Scientist: The target is a DUF1559 domain-containing protein from Planctomycetota.

Target sequence: MATRPIFDGPGAPVSLRKDSAWGTYDSPTHYTYKGRTYTMNRNGLAGSFGLNGYLLDIPDRSQYEGAMPAAYGWRDLPHVANADTVPMFLDALRFDLWPNHVDAPASSEMGQLAGARMTQCCVNRHDGAVNCLFVDGSVRKVGLKELWTLKWHRSFNTAGPWTKAGGVLPYDWPQWMRPFKEY

Starting minibinder: LKYNPLGVAILDSPSGNFIAYVMRSDYFVAVFILNKKKGTLKLVEKFPPDKDVTDEDVEDIIEDYREEVES

The two are predicted to dock like this:
């Protein structure tokens, strides 16, 4: 059996970065908790759901993953315009997600942990869709091609190159995605 | 706690000033708090994946967070 994350039982610390907005797994193959490293069982693919990392509050002088500026982050979450288009939690291969509108789709329907950032939630878990909870509290299925139309961060281009409005062509998609609804 | 199909439970504080989101995964249970006044979301706790996080646990976490930010 491959090593899986375990804690040493009761009394272990419950947060590694209590004051941090990062919420980031340490790596795709392991997770660190209270100074102890726990190994994921399936090449870092064991996570079920992930958080839109751009919702986390980080210091102004810090960056989100992928060198994205702190200014891209959603601030004042109760008053976000069109909050039903801002993803919060969804099906994913990793705890924290950092998509950008230029990210290419995953080459496999199982997703891609080491690819472009969107590939970590571009996974065919629900018949061409993923389940998503939005900042307004609503829950719905999101089509896999629809992921590129969501407002992941303040500067996300919702009409970017992987959308109909941005000029995506049917053959631009990997073969496994071509049967799914266009957006 | 009542988890939605995503494995996320949502708990409003009695004061209405905070929302806790409890996310379960194969590797841990994470608690995030949305501070409605500041508008910020922060990861405040992680538990082992087999921890049965209760409403009372979450209420205690919210109170600890409130004391920290209001001190």

Colleague: All the structures and binding outcomes here are computer predictions, not measurements.

Scientist: Say we give the binder glycine in place of Ala30 and lysine in place of Leu41. Is a gain, a loss or no real change in binding predicted?

Colleague: A large predicted loss, with no reliable pose. In the starting design, Ala30 rests on the target's Phe95, while Leu41, in the fourth strand, touches the target's Met88 and pairs backbones with its Asp57. Glycine may loosen a strand, and lysine may bury a charge, but their effects can't be separated.

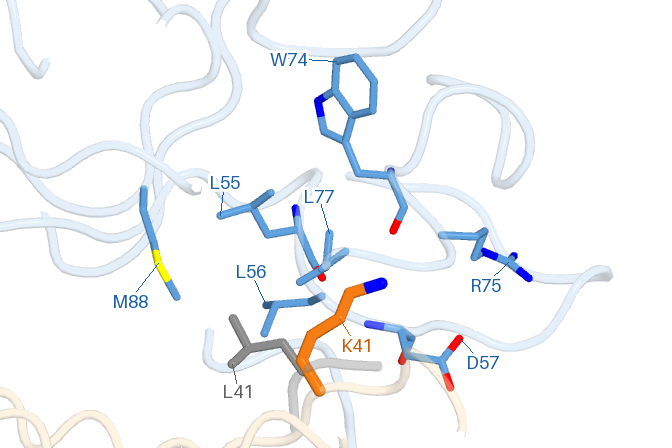
Lysine in place of binder Leu41, overlaid on the parent's pose near target Leu55, Asp57 and Met88, with the old side chain gray, the new one orange and target residues blue. Only one of the repeated predictions is pictured each time, with dashes for its possible hydrogen bonds; the discussion ignores those that don't recur across predictions.

Scientist: Is predicted binding lost with phenylalanine in place of Tyr21 and serine in place of Pro48?

Colleague: Yes, it declines. Phe21, in the binder's second strand, meets the target's Met88 and Phe89 just as tyrosine does. Ser48 gives up proline's faint loop contact with target Tyr33, and the pose moves, parting binder Phe28 from target Phe7. The missing hydroxyl or a floppier loop could be responsible.

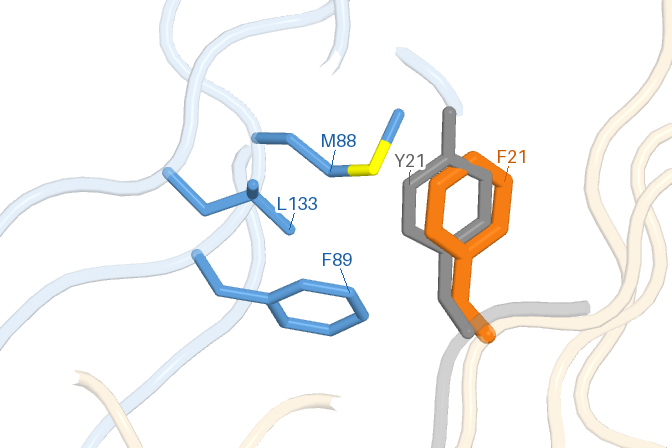
Phenylalanine in place of binder Tyr21, beside target Met88, Phe89 and Leu133.

Scientist: If you tried asparagine in place of Lys36, arginine in place of Leu43 and glutamine in place of Glu68, what would you anticipate?

Colleague: A steep decline in predicted binding, and no dependable pose. The old contacts don't explain it: binder Lys36 only grazes target Pro78 from a loop, and neither Leu43 in the fourth strand nor Glu68 in the helix touches the target consistently.

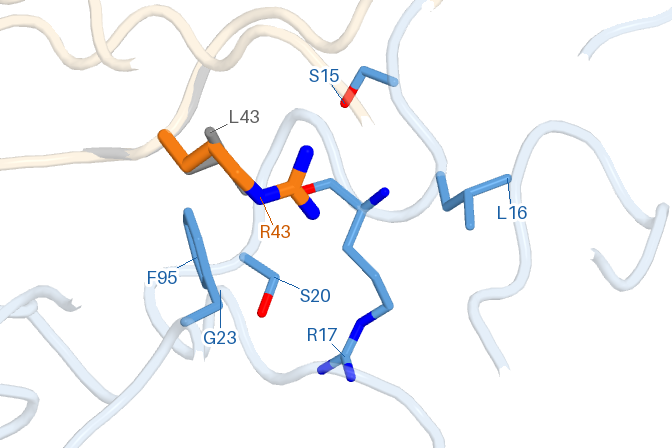
Arginine in place of binder Leu43, overlaid on the parent's pose near target Leu16, Arg17 and Phe95.

Scientist: How do arginine in place of Gly39 and asparagine in place of Lys42 alter the interaction?

Colleague: The predicted interaction is greatly diminished, leaving no trustworthy pose. The binder's Gly39 forms backbone hydrogen bonds with the target's Asp76 and Leu77, whereas binder Lys42 has no lasting contact. Arginine may crowd that close backbone pairing, though it isn't tested alone.

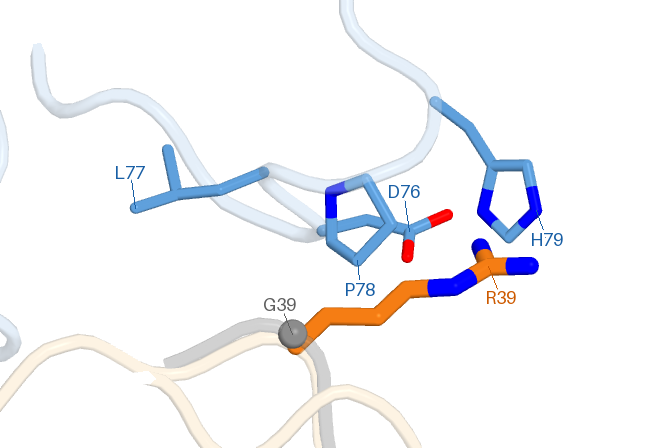
Arginine in place of binder Gly39, overlaid on the parent's pose near target Asp76, Leu77 and Pro78.

Scientist: Would isoleucine in place of Phe28 and phenylalanine in place of Lys46 hurt how the binder sticks?

Colleague: No real effect is predicted, so the starting design remains the parent. In the third strand, Ile28 keeps the target's Phe95 but swaps its Phe7 and Tyr25 for Leu45. Phe46 trades lysine's packing and backbone hydrogen bond with target Tyr33 for target Tyr31 and Leu45. The pose shifts, and the exchanges apparently balance.

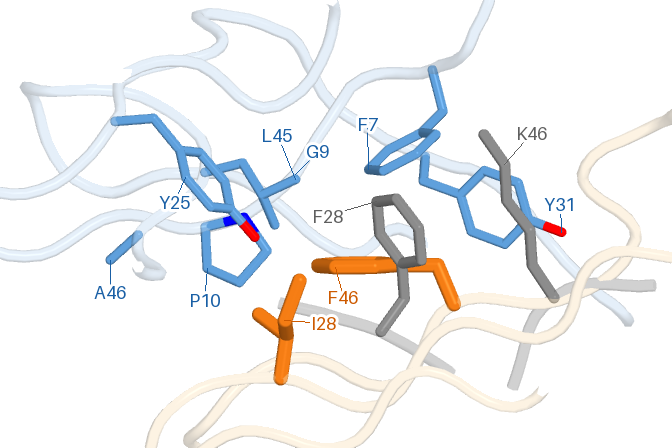
Isoleucine in place of binder Phe28 and phenylalanine in place of Lys46, with target Phe7, Tyr25, Tyr31 and Leu45.

Scientist: Say we engineer in asparagine in place of Tyr27 and tyrosine in place of Phe32. Gain, loss or no real change?

Colleague: A predicted gain, and this variant becomes the parent. The binder's loop residue 27 leaves target Met40 and just brushes target Thr24. Tyr32, in the third strand, gives up the target's Phe95 but keeps its Leu51, Leu56 and Phe89, a hydrophobic patch that suits a ring. As the pose adjusts, binder Met23 reaches target Gly50 and binder Leu41 reaches target Leu51, although other contacts lapse. That reseating may be the benefit, and either substitution could drive it.

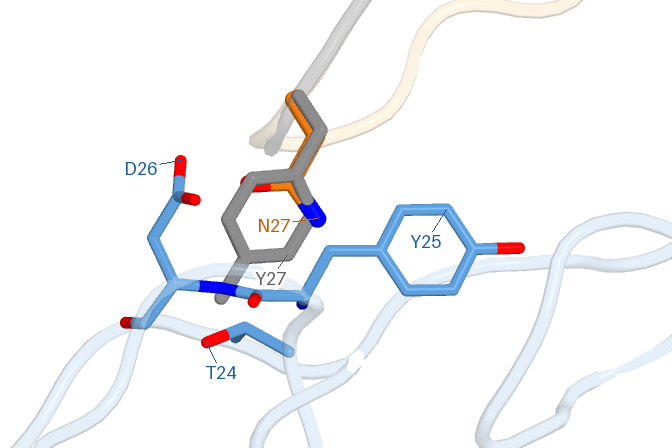
Asparagine in place of binder Tyr27, with the parent overlaid on the new pose, near target Thr24, Tyr25 and Asp26.

Scientist: Is binding lost with arginine in place of Tyr21 and methionine in place of Lys36?

Colleague: Yes, predicted binding falls sharply, and no convincing pose emerges. Binder Lys36 hardly meets target Pro78, but binder Tyr21 lies against target Met88 and Phe89. Putting a charge on that nonpolar surface is the likelier cause.

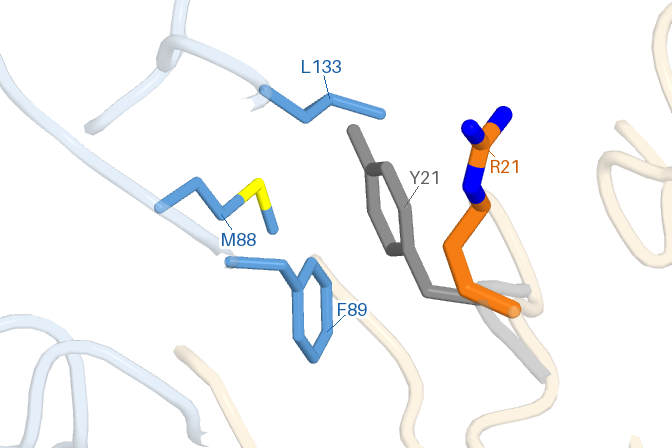
Arginine in place of binder Tyr21, overlaid on the parent's pose beside target Met88, Phe89 and Leu133.

Scientist: What would you anticipate from glutamine in place of Val8, tryptophan in place of Arg24 and tryptophan in place of Asn27?

Colleague: A large predicted decline, without a reliable pose. Val8, in the binder's first strand, sits on target Phe89, while binder Arg24 and Asn27 only skim target Phe49 and Thr24. Polar glutamine may suit Phe89 poorly, or the bulky tryptophans may not fit.

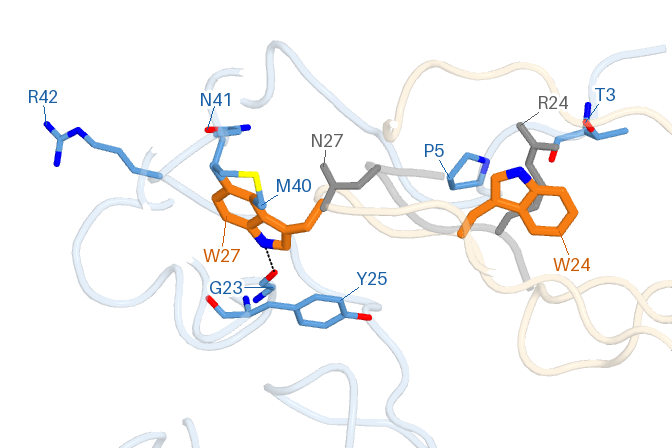
Tryptophans in place of binder Arg24 and Asn27, near target Tyr25, Met40, Asn41 and Arg42.

Scientist: How do lysine in place of Met23 and aspartate in place of Asn27 alter the interaction?

Colleague: It's predicted to be greatly diminished, again with no dependable pose. Met23, in the binder's second strand, nestles among the target's Phe49, Gly50, Phe89 and Phe95, where burying a charge would probably be costly. Binder Asn27 has little contact to lose, though aspartate could contribute.

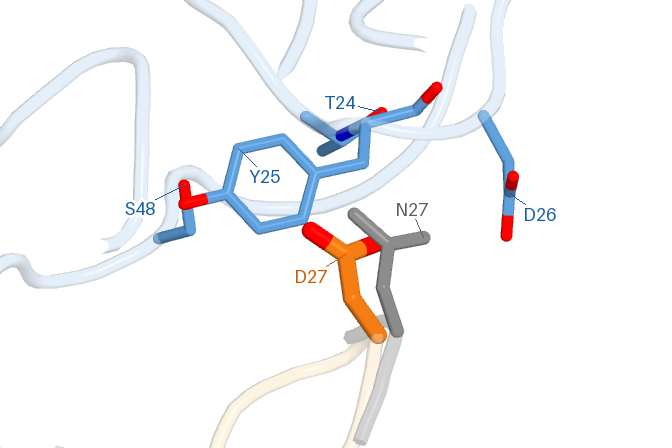
Aspartate in place of binder Asn27, overlaid on the parent's pose near target Thr24, Tyr25 and Asp26.

Scientist: Would threonine in place of Ile19 and glutamine in place of Met23 hurt binding?

Colleague: No, they're predicted to help, and both pass into the new parent. Binder residue 19 makes no steady contact either way. Gln23 keeps methionine's contact with target Phe89 and hydrogen-bonds to the backbone of target Phe49 and Phe95. A neutral amide can apparently satisfy backbone groups within this aromatic site, although Thr19 could help indirectly.

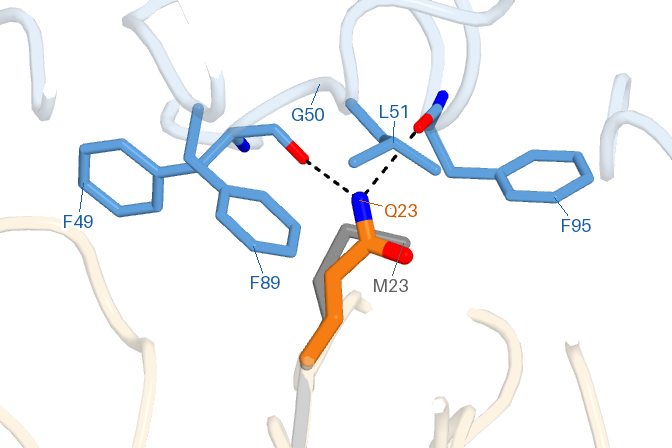
Glutamine in place of binder Met23, with the parent overlaid on the new pose, among target Phe49, Gly50, Phe89 and Phe95.

Scientist: Say we introduce glutamate in place of Asn4, glutamate in place of Lys42 and methionine in place of Lys46. Gain, loss or no real change?

Colleague: A predicted gain, so all three carry forward. Loop residue 4 of the binder stays out of steady contact. Binder residue 42, which as lysine touches target Asp57 in the parent, now meets target Tyr33 and forms a salt bridge with target Lys34, despite Asp57's like charge nearby. Met46 exchanges a glancing contact with target Ile6 for packing on target Tyr38 and Met40, good partners for a flexible nonpolar chain. The pose shifts, bringing binder Leu43 onto target Tyr31 and Tyr33. The fourth strand seems better anchored, but no single substitution can take the credit.

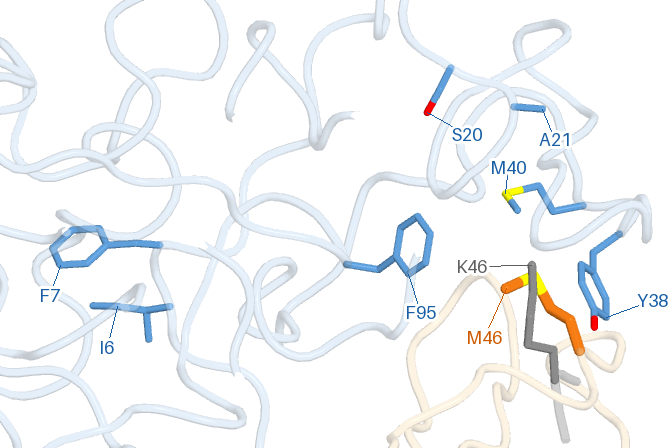
Methionine in place of binder Lys46, near target Ile6, Tyr38 and Met40.

Scientist: Is binding lost with histidine in place of Tyr3, aspartate in place of Asn27 and arginine in place of Leu43?

Colleague: No, predicted binding is preserved, and the parent stands. Binder residue 3 has no stable contact in either form. Asp27 moves from the target's Asn43 and Gly44 to its Thr39, Met40 and Asn41, hydrogen-bonding to the last one's backbone. Arg43 abandons leucine's packing on target Tyr31, Tyr33 and Tyr38, but hydrogen-bonds to Tyr31, touches target Phe95 and forms a salt bridge with target Asp96. Binder Glu42 loses its own salt bridge, perhaps offsetting this. So Asp27 and Arg43, both seen in earlier losses, are tolerated in this setting.

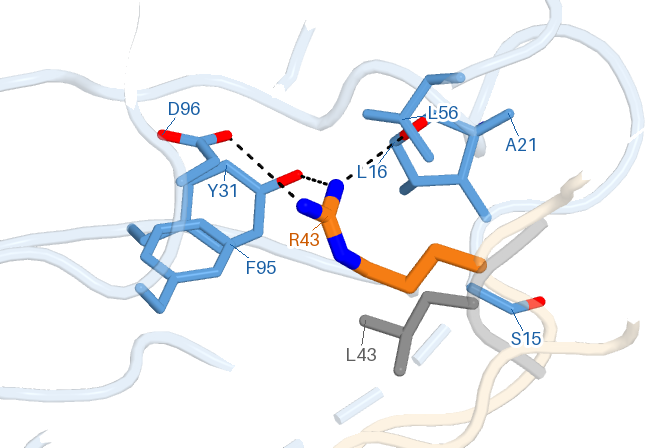
Arginine in place of binder Leu43, near target Tyr31, Phe95 and Asp96.

Scientist: If you tried glutamine in place of Tyr21 and phenylalanine in place of Val44, what would you anticipate?

Colleague: A large predicted decline. Gln21 retains target Met88 but loses target Phe89, and binder Leu41 slips off Met88. Phe44 hydrogen-bonds through its backbone to target Arg36 and Tyr38, which valine scarcely touches, yet that doesn't compensate. Losing the ring at binder position 21 is a plausible cause, as with arginine there.

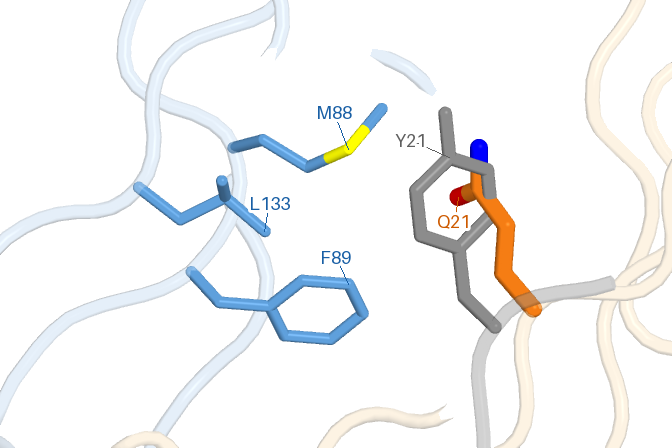
Glutamine in place of binder Tyr21, beside target Met88, Phe89 and Leu133.

Scientist: How do valine in place of Thr40 and tyrosine in place of Leu43 alter the interaction?

Colleague: It's diminished in the prediction. Val40 touches target Asp57 as threonine does. Tyr43 keeps the target's Tyr31, Tyr33 and Tyr38 and adds its Phe95, but loses leucine's backbone hydrogen bond to Tyr38. That lost bond, or a nonpolar valine beside an acid, may outweigh the extra packing.

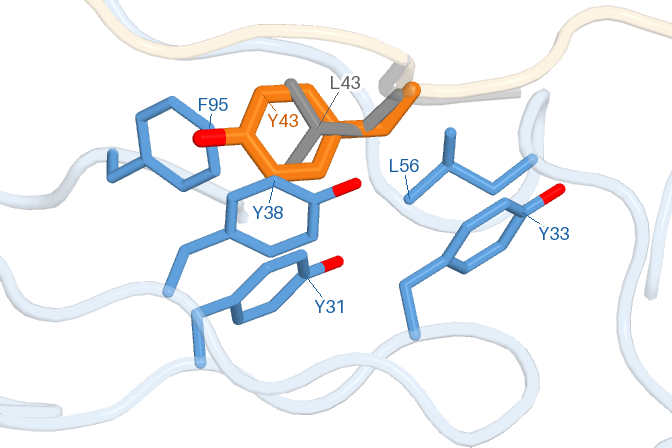
Tyrosine in place of binder Leu43, among target Tyr31, Tyr33, Tyr38 and Phe95.

Scientist: Would alanine in place of Leu6 and arginine in place of Gly7 hurt binding?

Colleague: No real effect is predicted, and neither is kept. Ala6 surrenders leucine's loop contacts with target Phe49, Asn131, Cys132 and Leu133, merely grazing target Phe7. Arg7 lies against Phe49, which glycine hardly reaches. In the shifted pose, binder Val8 pairs backbones with target Ile6, and binder Ile10 leans on that same residue, possibly making up the difference.

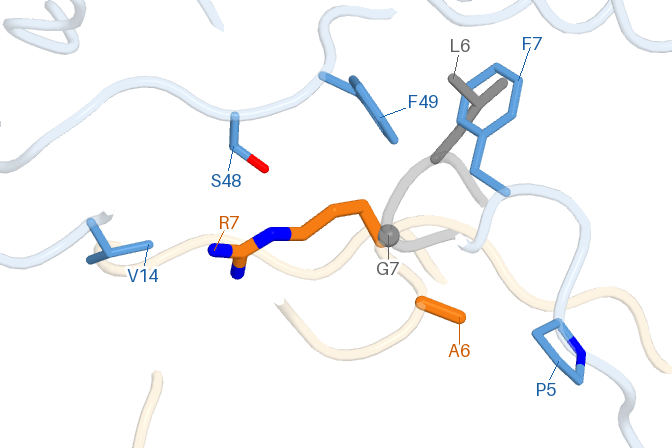
Alanine in place of binder Leu6 and arginine in place of Gly7, with the parent overlaid on the new pose, near target Phe7 and Phe49.

Scientist: Say we put methionine in place of Gln23 and tyrosine in place of Asn27. Gain, loss or no real change?

Colleague: No real predicted change, so the parent stays. Met23 replaces glutamine's hydrogen bonds with packing on target Phe49, Gly50 and Phe95, keeping target Phe89. Tyr27 meets the target's Arg42 and Ala46 instead of its Asn43 and Gly44. Both are reversions, which cautions against crediting Gln23 or Asn27 alone for the earlier gains.

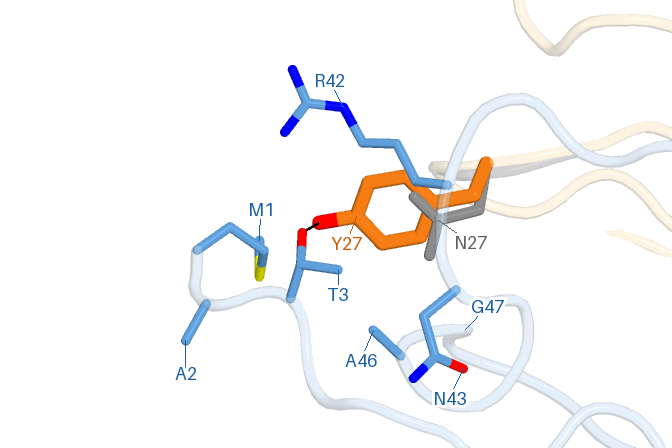
Tyrosine in place of binder Asn27, near target Arg42, Asn43 and Ala46.

Scientist: Which design comes out best overall?

Colleague: The current parent, carrying Glu4, Thr19, Gln23, Asn27, Tyr32, Glu42 and Met46. It's predicted to bind far better than the starting design, with a confidently modelled interface.

Final sequence: LKYEPLGVAILDSPSGNFTAYVQRSDNFVAVYILNKKKGTLELVEMFPPDKDVTDEDVEDIIEDYREEVES

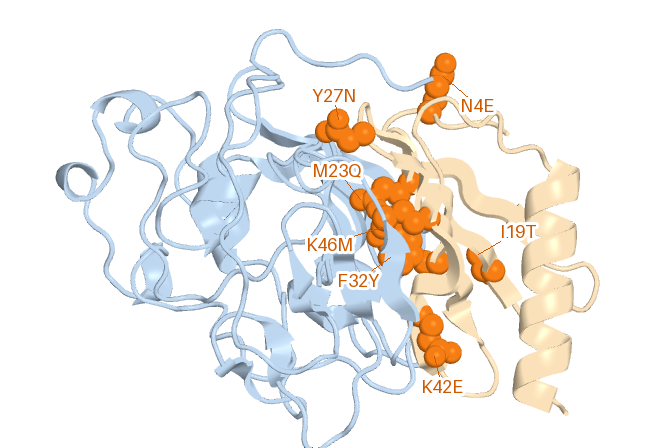
The final complex, with the target pale blue, the binder pale orange and side chains that differ from the start as orange spheres.

Scientist: What does this target want from a binder?

Colleague: The predictions favor covering the target's hydrophobic patch around Leu51, Met88, Phe89 and Phe95 with binder Val8, Tyr21, Tyr32 and Leu41, plus uncharged glutamine or methionine at binder position 23. They also favor a closely paired fourth strand, with binder Gly39 and Leu41 bonding to the backbone at target Asp76, Leu77 and Asp57. Further along, binder Glu42 complements target Lys34, Leu43 meets the target's tyrosines, and Met46 covers target Tyr38 and Met40. Binder positions 6, 27 and 28 appear more adaptable.

The predictions disfavor variants that put positive charge at binder positions 21, 23 or 41, enlarge Gly39 or replace Tyr21. Those warnings are inferences, since every substitution comes with at least one other.